Editing a nanobody against an HTH MarR-type domain

The surface this nanobody covers combines helices and loops, with small hydrophobic side chains, a histidine, several arginines and a pair of closely spaced acidic residues. It belongs to an HTH MarR-type domain-containing protein from Actinomycetes. All structures and binding outcomes here are computed predictions, and none has been measured in an experiment.

Target sequence: MRGTSLTEAQRRVLAVLSHGGLLSIDQISRDAELTRLRARTIVSALRGRGLVAPGVGIGSGRYRITSSGLARARVRAA

Starting nanobody: DVQLQESGGGLVQAGGSLRLSCAASGSFSSFLLTGWWRQAPGKEREFVARIARDGSTFLADSVKGRFTISIDSAENTLALQMNRLKPEDTAVYYCFAIGDDSYWGQGTQVTVSS

Backbone model:
Amino acid sequence: MRGTSLTEAQRRVLAVLSHGGLLSIDQISRDAELTRLRARTIVSALRGRGLVAPGVGIGSGRYRITSSGLARARVRAA
Amino acid sequence: DVQLQESGGGLVQAGGSLRLSCAASGSFSSFLLTGWWRQAPGKEREFVARIARDGSTFLADSVKGRFTISIDSAENTLALQMNRLKPEDTAVYYCFAIGDDSYWGQGTQVTVSS
């Protein structure tokens, strides 16, 4: 059985960020349909794993996906 | 499995307009986020625009004011209206859909001649 270390909600946040750009917690929570609290918690966890990083300037409140995060995002040709 | 099919690409003169469409095998309302990427030869892929299930939109700075993204619920299609096209808009355009998994289509070529 193949295991994954990411939860469904964590995968959704990575997928939302996989389109590029810098997103705030508000934008992430709206796009991923999570509460602000859950989105903040998930972003913190993904940062700890190196899959998400803060944007330009500490405290900007915006986040981006890293190259490691892109590799973990499940994006397929349809 | 989700299937996405882009259409509407082509050759257009600078200053012209094109409308891209993306059809999905399922309802667009089943996705959290849908949108468009593009990739020019020799360059990294570039985000263009996305629309969320609640209707909110976000467009890249390079296309703001020229491109509009929308969903046609009656036709079940995602659209990208591209106005005032520039040669630097030349690329293959891919629609994408994000849900439990993320998908994108085969792409449609847009070429803007000067």

Residues are numbered sequentially along each chain, without an antibody numbering scheme. In the starting model, the binder's CDR1 and CDR2 meet the target from R30 to E33, binder F47 and F96 rest against target H19, and the end of CDR3 runs along the target's C-terminal tail.

1. The first candidate changes D to T at position 101 in CDR3, where the aspartate forms a salt bridge with target R76. The predicted effect is a looser hold on the target. No reliable pose emerges, but threonine has no charge to offer R76, which may explain the loss in this starting arrangement. The edit is set aside.

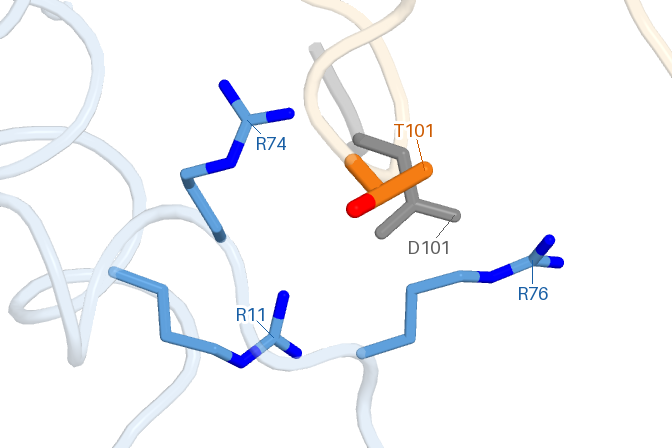
D to T at position 101 is shown with target R11, R74 and R76, with the old side chain in gray, the new one in orange and target residues in blue. Throughout, dashed lines are the polar contacts of just the one model drawn; the text counts only contacts that most of the models share.

2. This candidate changes L to K at position 32 in CDR1, where the leucine lies against target R12 and E33. The modelled interaction is about as strong as before. The lysine sits near the like charge of target R12, and binder R53 loses its salt bridge to target E33. New contacts, from binder R45 to target G20 and binder D101 to target R74, may compensate. Leucine stays.

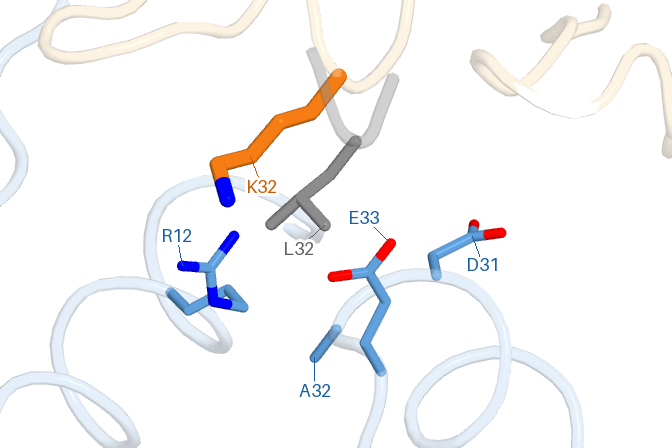
L to K at position 32 is shown with target R12, D31, A32 and E33.

3. The edit is S to D at position 56 in CDR2, where the serine hydrogen-bonds to target R30. In this binder, it is predicted to reduce binding. The model cannot place the candidate with confidence. An aspartate could pair with R30, but repulsion from the neighboring target D31 may matter more.

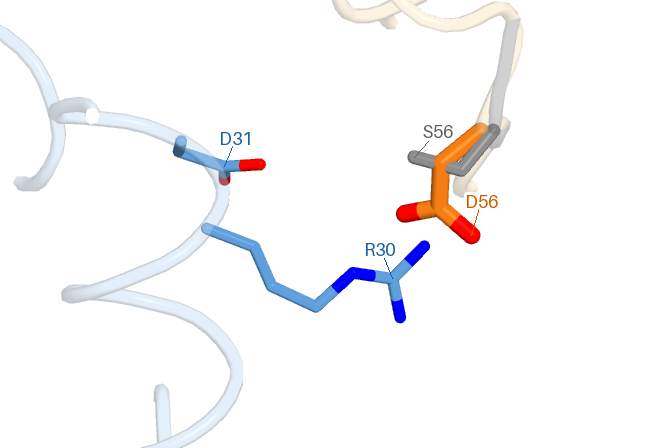
S to D at position 56 is laid onto the earlier pose, beside target R30 and D31.

4. The binder is altered by R to L at position 50 in CDR2, whose arginine lies against target D31 and forms a salt bridge with it. Its predicted grip is greatly loosened. There is no dependable pose to inspect, but the likely cost is the ion pair, since a shorter, nonpolar side chain cannot satisfy a carboxylate.

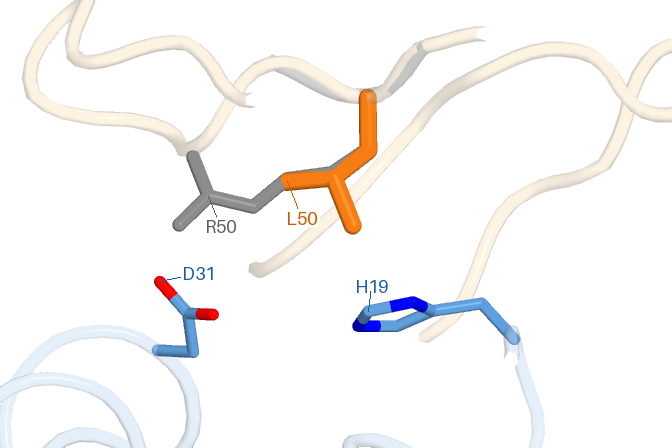
R to L at position 50 is laid onto the earlier pose, beside target H19 and D31.

5. Next comes R to L at position 53, a CDR2 arginine that pairs with target E33. Per the model, this probably impairs recognition of the target severely. The candidate's placement is uncertain, though the result suggests that this acidic residue also needs a positive partner.

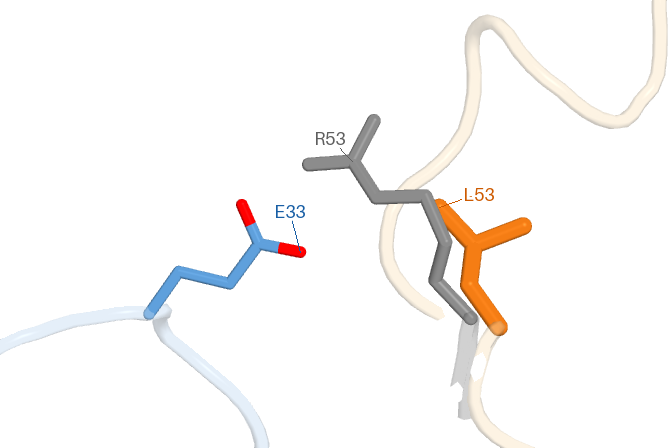
R to L at position 53 is laid onto the earlier pose, beside target E33.

6. This candidate changes F to M at position 96 in CDR3, where the ring rests on target H19. Relative to the best design so far, the edit is predicted to be detrimental to binding. No trustworthy pose results, so contacts cannot explain the loss. The flexible, unbranched methionine may simply fit this position poorly.

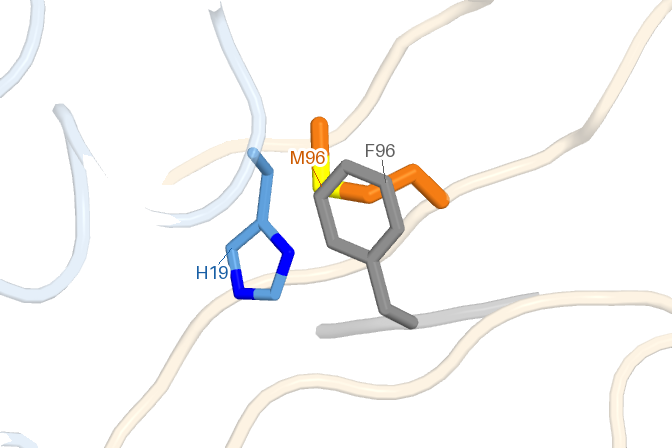
F to M at position 96 is shown with target H19.

7. Two edits come together: L to A at position 32, which touches target R12 and E33, and R to L at position 50, which pairs with target D31. The computed hold is far looser, with no well-defined pose. The edit at position 50 is very damaging alone, so the alanine's effect cannot be read. The starting nanobody remains the best design so far.

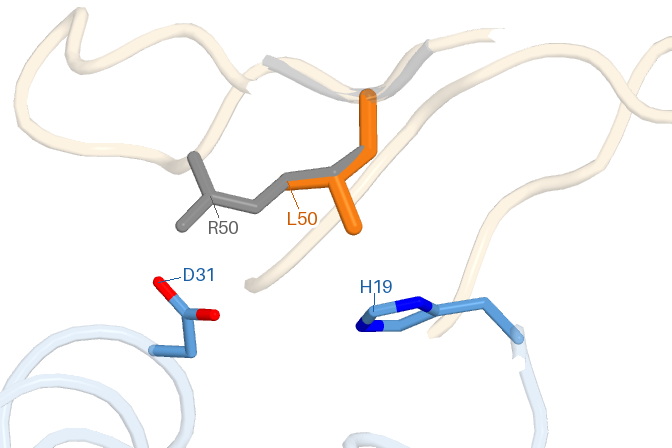
R to L at position 50 is laid onto the earlier pose, with target H19 and D31.

8. This candidate combines D to S at position 54 in CDR2 with D to R at position 100 in CDR3. Binder D54 forms a salt bridge with target R30, while D100 has no lasting contact. With these edits, the predicted interaction is reinforced. Binder S54 rests on target R30 and hydrogen-bonds to D31, and binder R100 makes a backbone hydrogen bond with target R11. The pose also shifts: binder L33 moves from target D31 to H19, binder W37 hydrogen-bonds to that histidine, binder L32 reaches target A32, and some packing on the tail is lost. Shedding negative charge near an acidic patch may help, but neither edit can be credited alone. Both are carried forward.

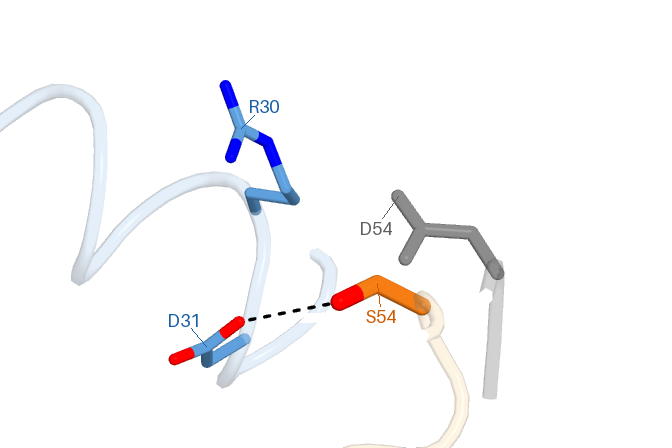
D to S at position 54 is shown with target R30 and D31.

9. The edit is A to P at position 52 in CDR2, where the alanine sits against target D31. In this binder, it reduces predicted binding. Proline still touches D31, and binder R50 gains contact with target L23, but binder S54 loses its hydrogen bond to D31. The rigid ring may distort the loop, and alanine is retained.

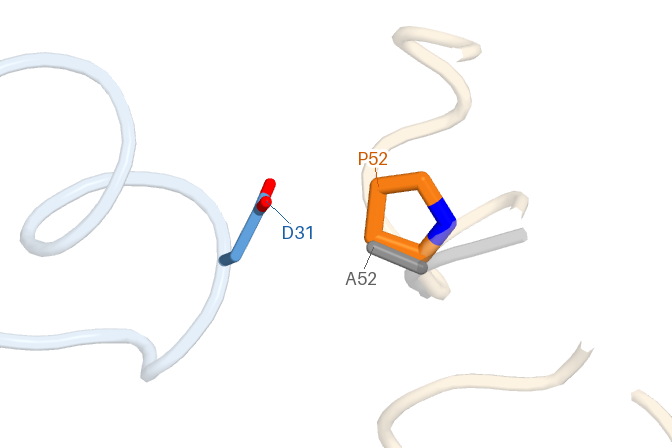
A to P at position 52 is shown with target D31.

10. The binder is altered by F to L at position 96, where the phenylalanine still contacts target H19. Its modelled grip is thereby tightened. Leucine only grazes target V75, but the surroundings rearrange. Binder L33 leaves target H19 for A15 and V16, binder W37 also loses H19, and binder F58 settles against it. The gain probably comes from this repacking, which a compact, branched leucine may allow better than methionine, although the two are tried in different backgrounds. This candidate becomes the best design so far.

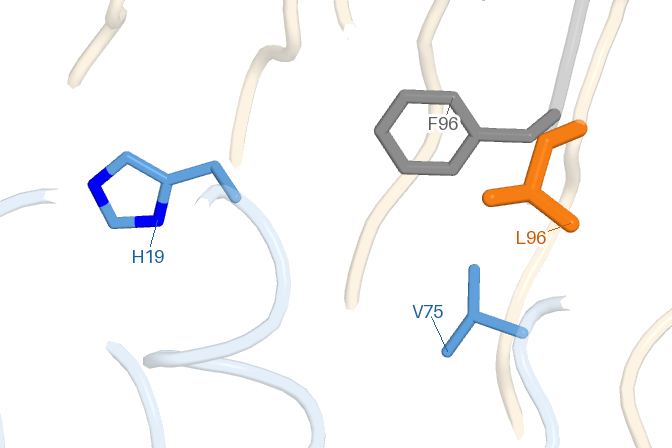
F to L at position 96 is shown with target H19 and V75.

11. This candidate makes R to K at position 53, the partner of target E33, and I to Y at position 98 in CDR3, which rests on target A15. Per the model, the pair probably leaves recognition intact. Lysine keeps the salt bridge and tyrosine keeps the contact with A15. Set beside the leucine result, this suggests that positive charge is what matters at position 53. Neither edit is adopted.

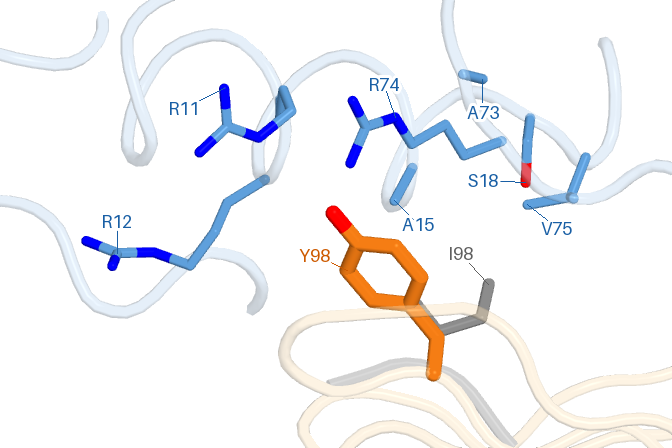
I to Y at position 98 is shown with target residues including R11, R12, A15 and S18.

12. The edit is A to G at position 52, removing the methyl group from a residue that touches target D31. Relative to the best design so far, it is expected to be highly detrimental to binding. The model finds no convincing pose. Lost packing and a more flexible loop are both plausible causes, and alanine stays.

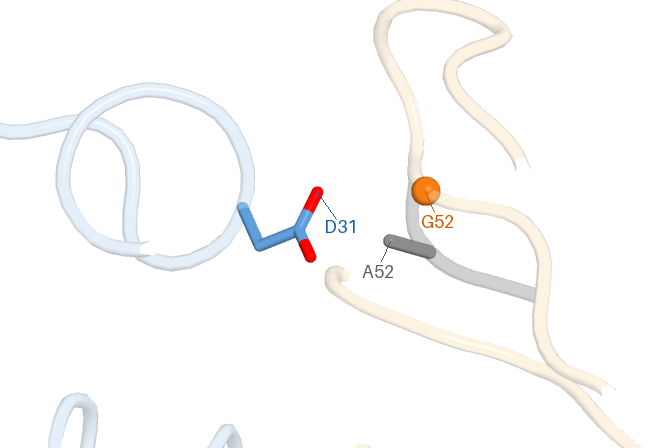
A to G at position 52 is shown with target D31.

13. Here L to W at position 33 in CDR1 accompanies F to M at position 58 in CDR2. The leucine covers target A15 and V16, and the phenylalanine touches target H19 and L23. The predicted hold is far looser, and the pose is unresolved. Tryptophan may be too bulky against the helix, but methionine could share the blame. Both edits are dropped.

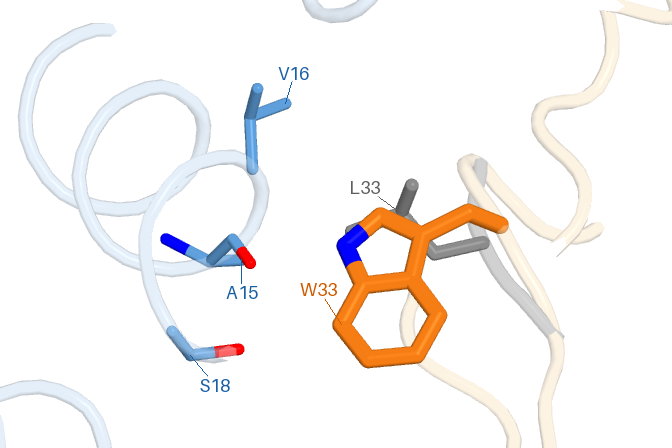
L to W at position 33 is shown with target A15, V16 and S18.

14. The edit D to T at position 101 returns, in a design where the aspartate has no stable target contact. The computed interaction is essentially undisturbed. Threonine finds no partner either. Unlike in the first candidate, there is no salt bridge to lose, which probably explains the different outcome. The edit is not kept.

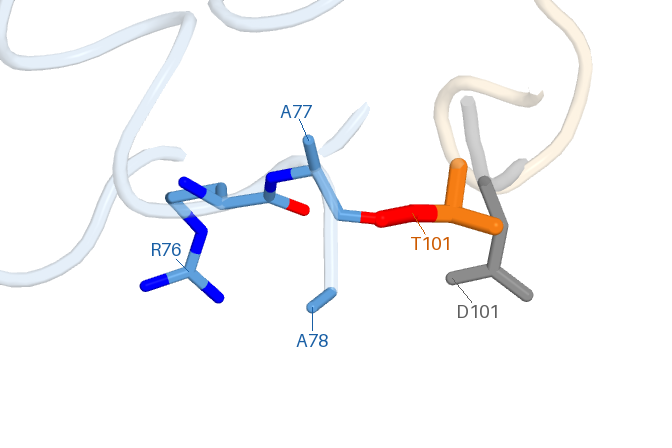
D to T at position 101 is shown with target R76, A77 and A78.

15. This candidate changes F to V at position 58, where the ring lies against target H19 and L23. In this binder, the edit boosts predicted binding. Valine keeps H19 and gives up L23, so the contacts alone do not explain the gain. A smaller side chain may sit more comfortably by the histidine. The edit is carried forward.

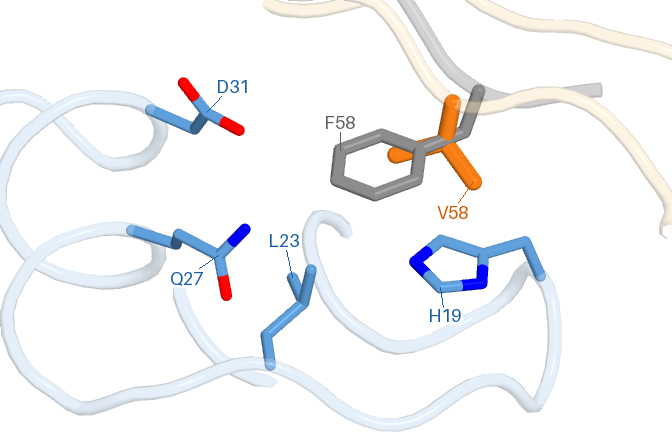
F to V at position 58 is shown with target H19, L23, Q27 and D31.

16. The binder is altered by R to F at position 50 and S to E at position 102 in CDR3. The arginine pairs with target D31 and hydrogen-bonds to the backbone of target V16, while the serine has no persistent contact. The modelled grip is greatly loosened. Phenylalanine rests on target H19 and makes neither polar bond, and glutamate only brushes target A73, R74 and V75. Losing the arginine's bonds is a plausible cost, but either edit could be responsible, and neither is kept.

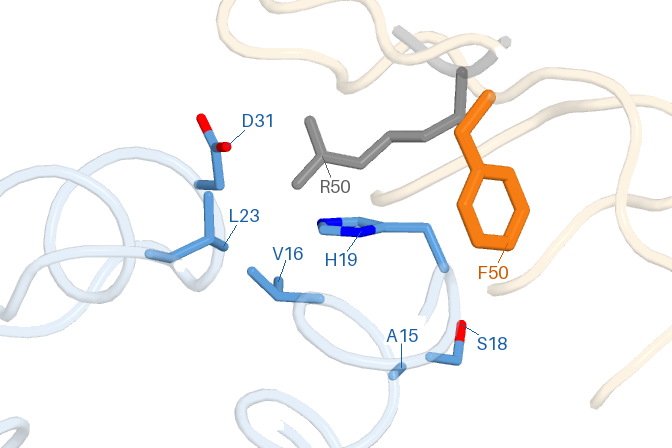
R to F at position 50 is shown with target residues including V16, H19 and D31.

17. The edit is D to Q at position 101, where the aspartate still lacks a steady partner. Per the model, it probably leaves recognition unchanged. Glutamine makes no lasting contact, although binder G99 gains a backbone hydrogen bond with target R11. This side chain appears to matter little in the present pose, and aspartate stays.

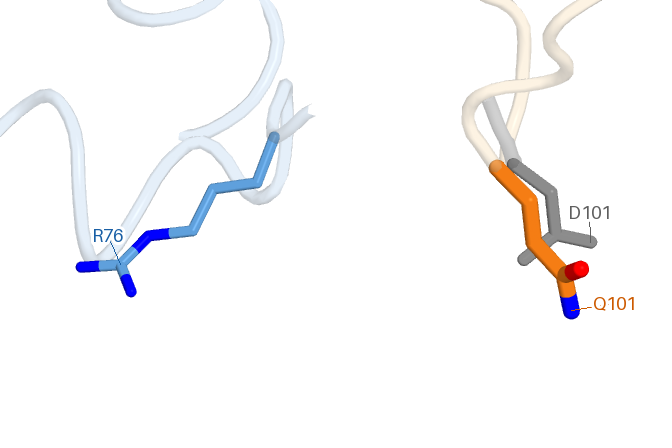
D to Q at position 101 is shown with target R76.

18. This candidate makes S to E at position 102 alone, replacing a serine with no consistent target contact. Relative to the best design so far, it is predicted to be strongly detrimental to binding. Glutamate scarcely reaches target R74, yet binder R50 loses its bond to the backbone of target V16 and leans on H19. Binder W37 hydrogen-bonds to that histidine, and binder F47 meets target G20. The edit seems to unsettle the interface indirectly and is discarded. It could also account for the loss in candidate 16, leaving the effect of phenylalanine at position 50 unresolved.

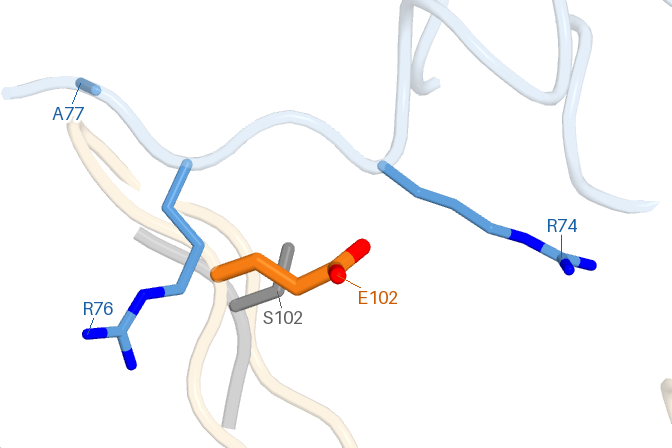
S to E at position 102 is shown with target R74, R76 and A77.

The best design overall is candidate 15, which carries D to S at position 54, F to V at position 58, F to L at position 96 and D to R at position 100. Its interface is modelled with confidence, and it is predicted to bind far better than the starting nanobody.

Final sequence: DVQLQESGGGLVQAGGSLRLSCAASGSFSSFLLTGWWRQAPGKEREFVARIARSGSTVLADSVKGRFTISIDSAENTLALQMNRLKPEDTAVYYCLAIGRDSYWGQGTQVTVSS

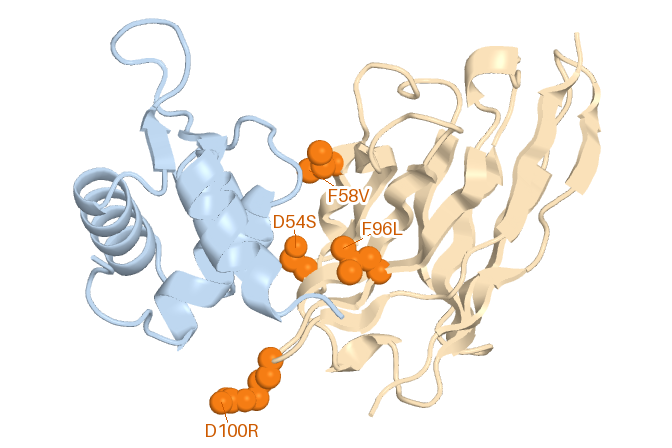
The whole final complex is shown with the target in pale blue, the binder in pale orange and the side chains that differ from the start as orange spheres.

The predictions favor a binder that meets target D31 and E33 with positive charge: arginine at position 50, and arginine or apparently lysine at 53. Around them they favor small, uncharged residues, with alanine at 52 and serines at 54 and 56 that hydrogen-bond to target D31. Hydrophobic contacts carry much of the rest. Binder L32 lies on target R12, A32 and E33, binder L33 and I98 cover the patch at target A15 and V16, binder F47 and V58 meet target H19, and binder W104 rests on target A77. Valine at 58 and leucine at 96 are preferred to phenylalanine.

The predictions disfavor leucine at binder position 50 or 53, glycine or proline at 52, methionine at 96, aspartate at 56, glutamate at 102, and tryptophan at 33 combined with methionine at 58. Position 101 appears to tolerate neutral polar residues only once its salt bridge to target R76 is no longer part of the interface.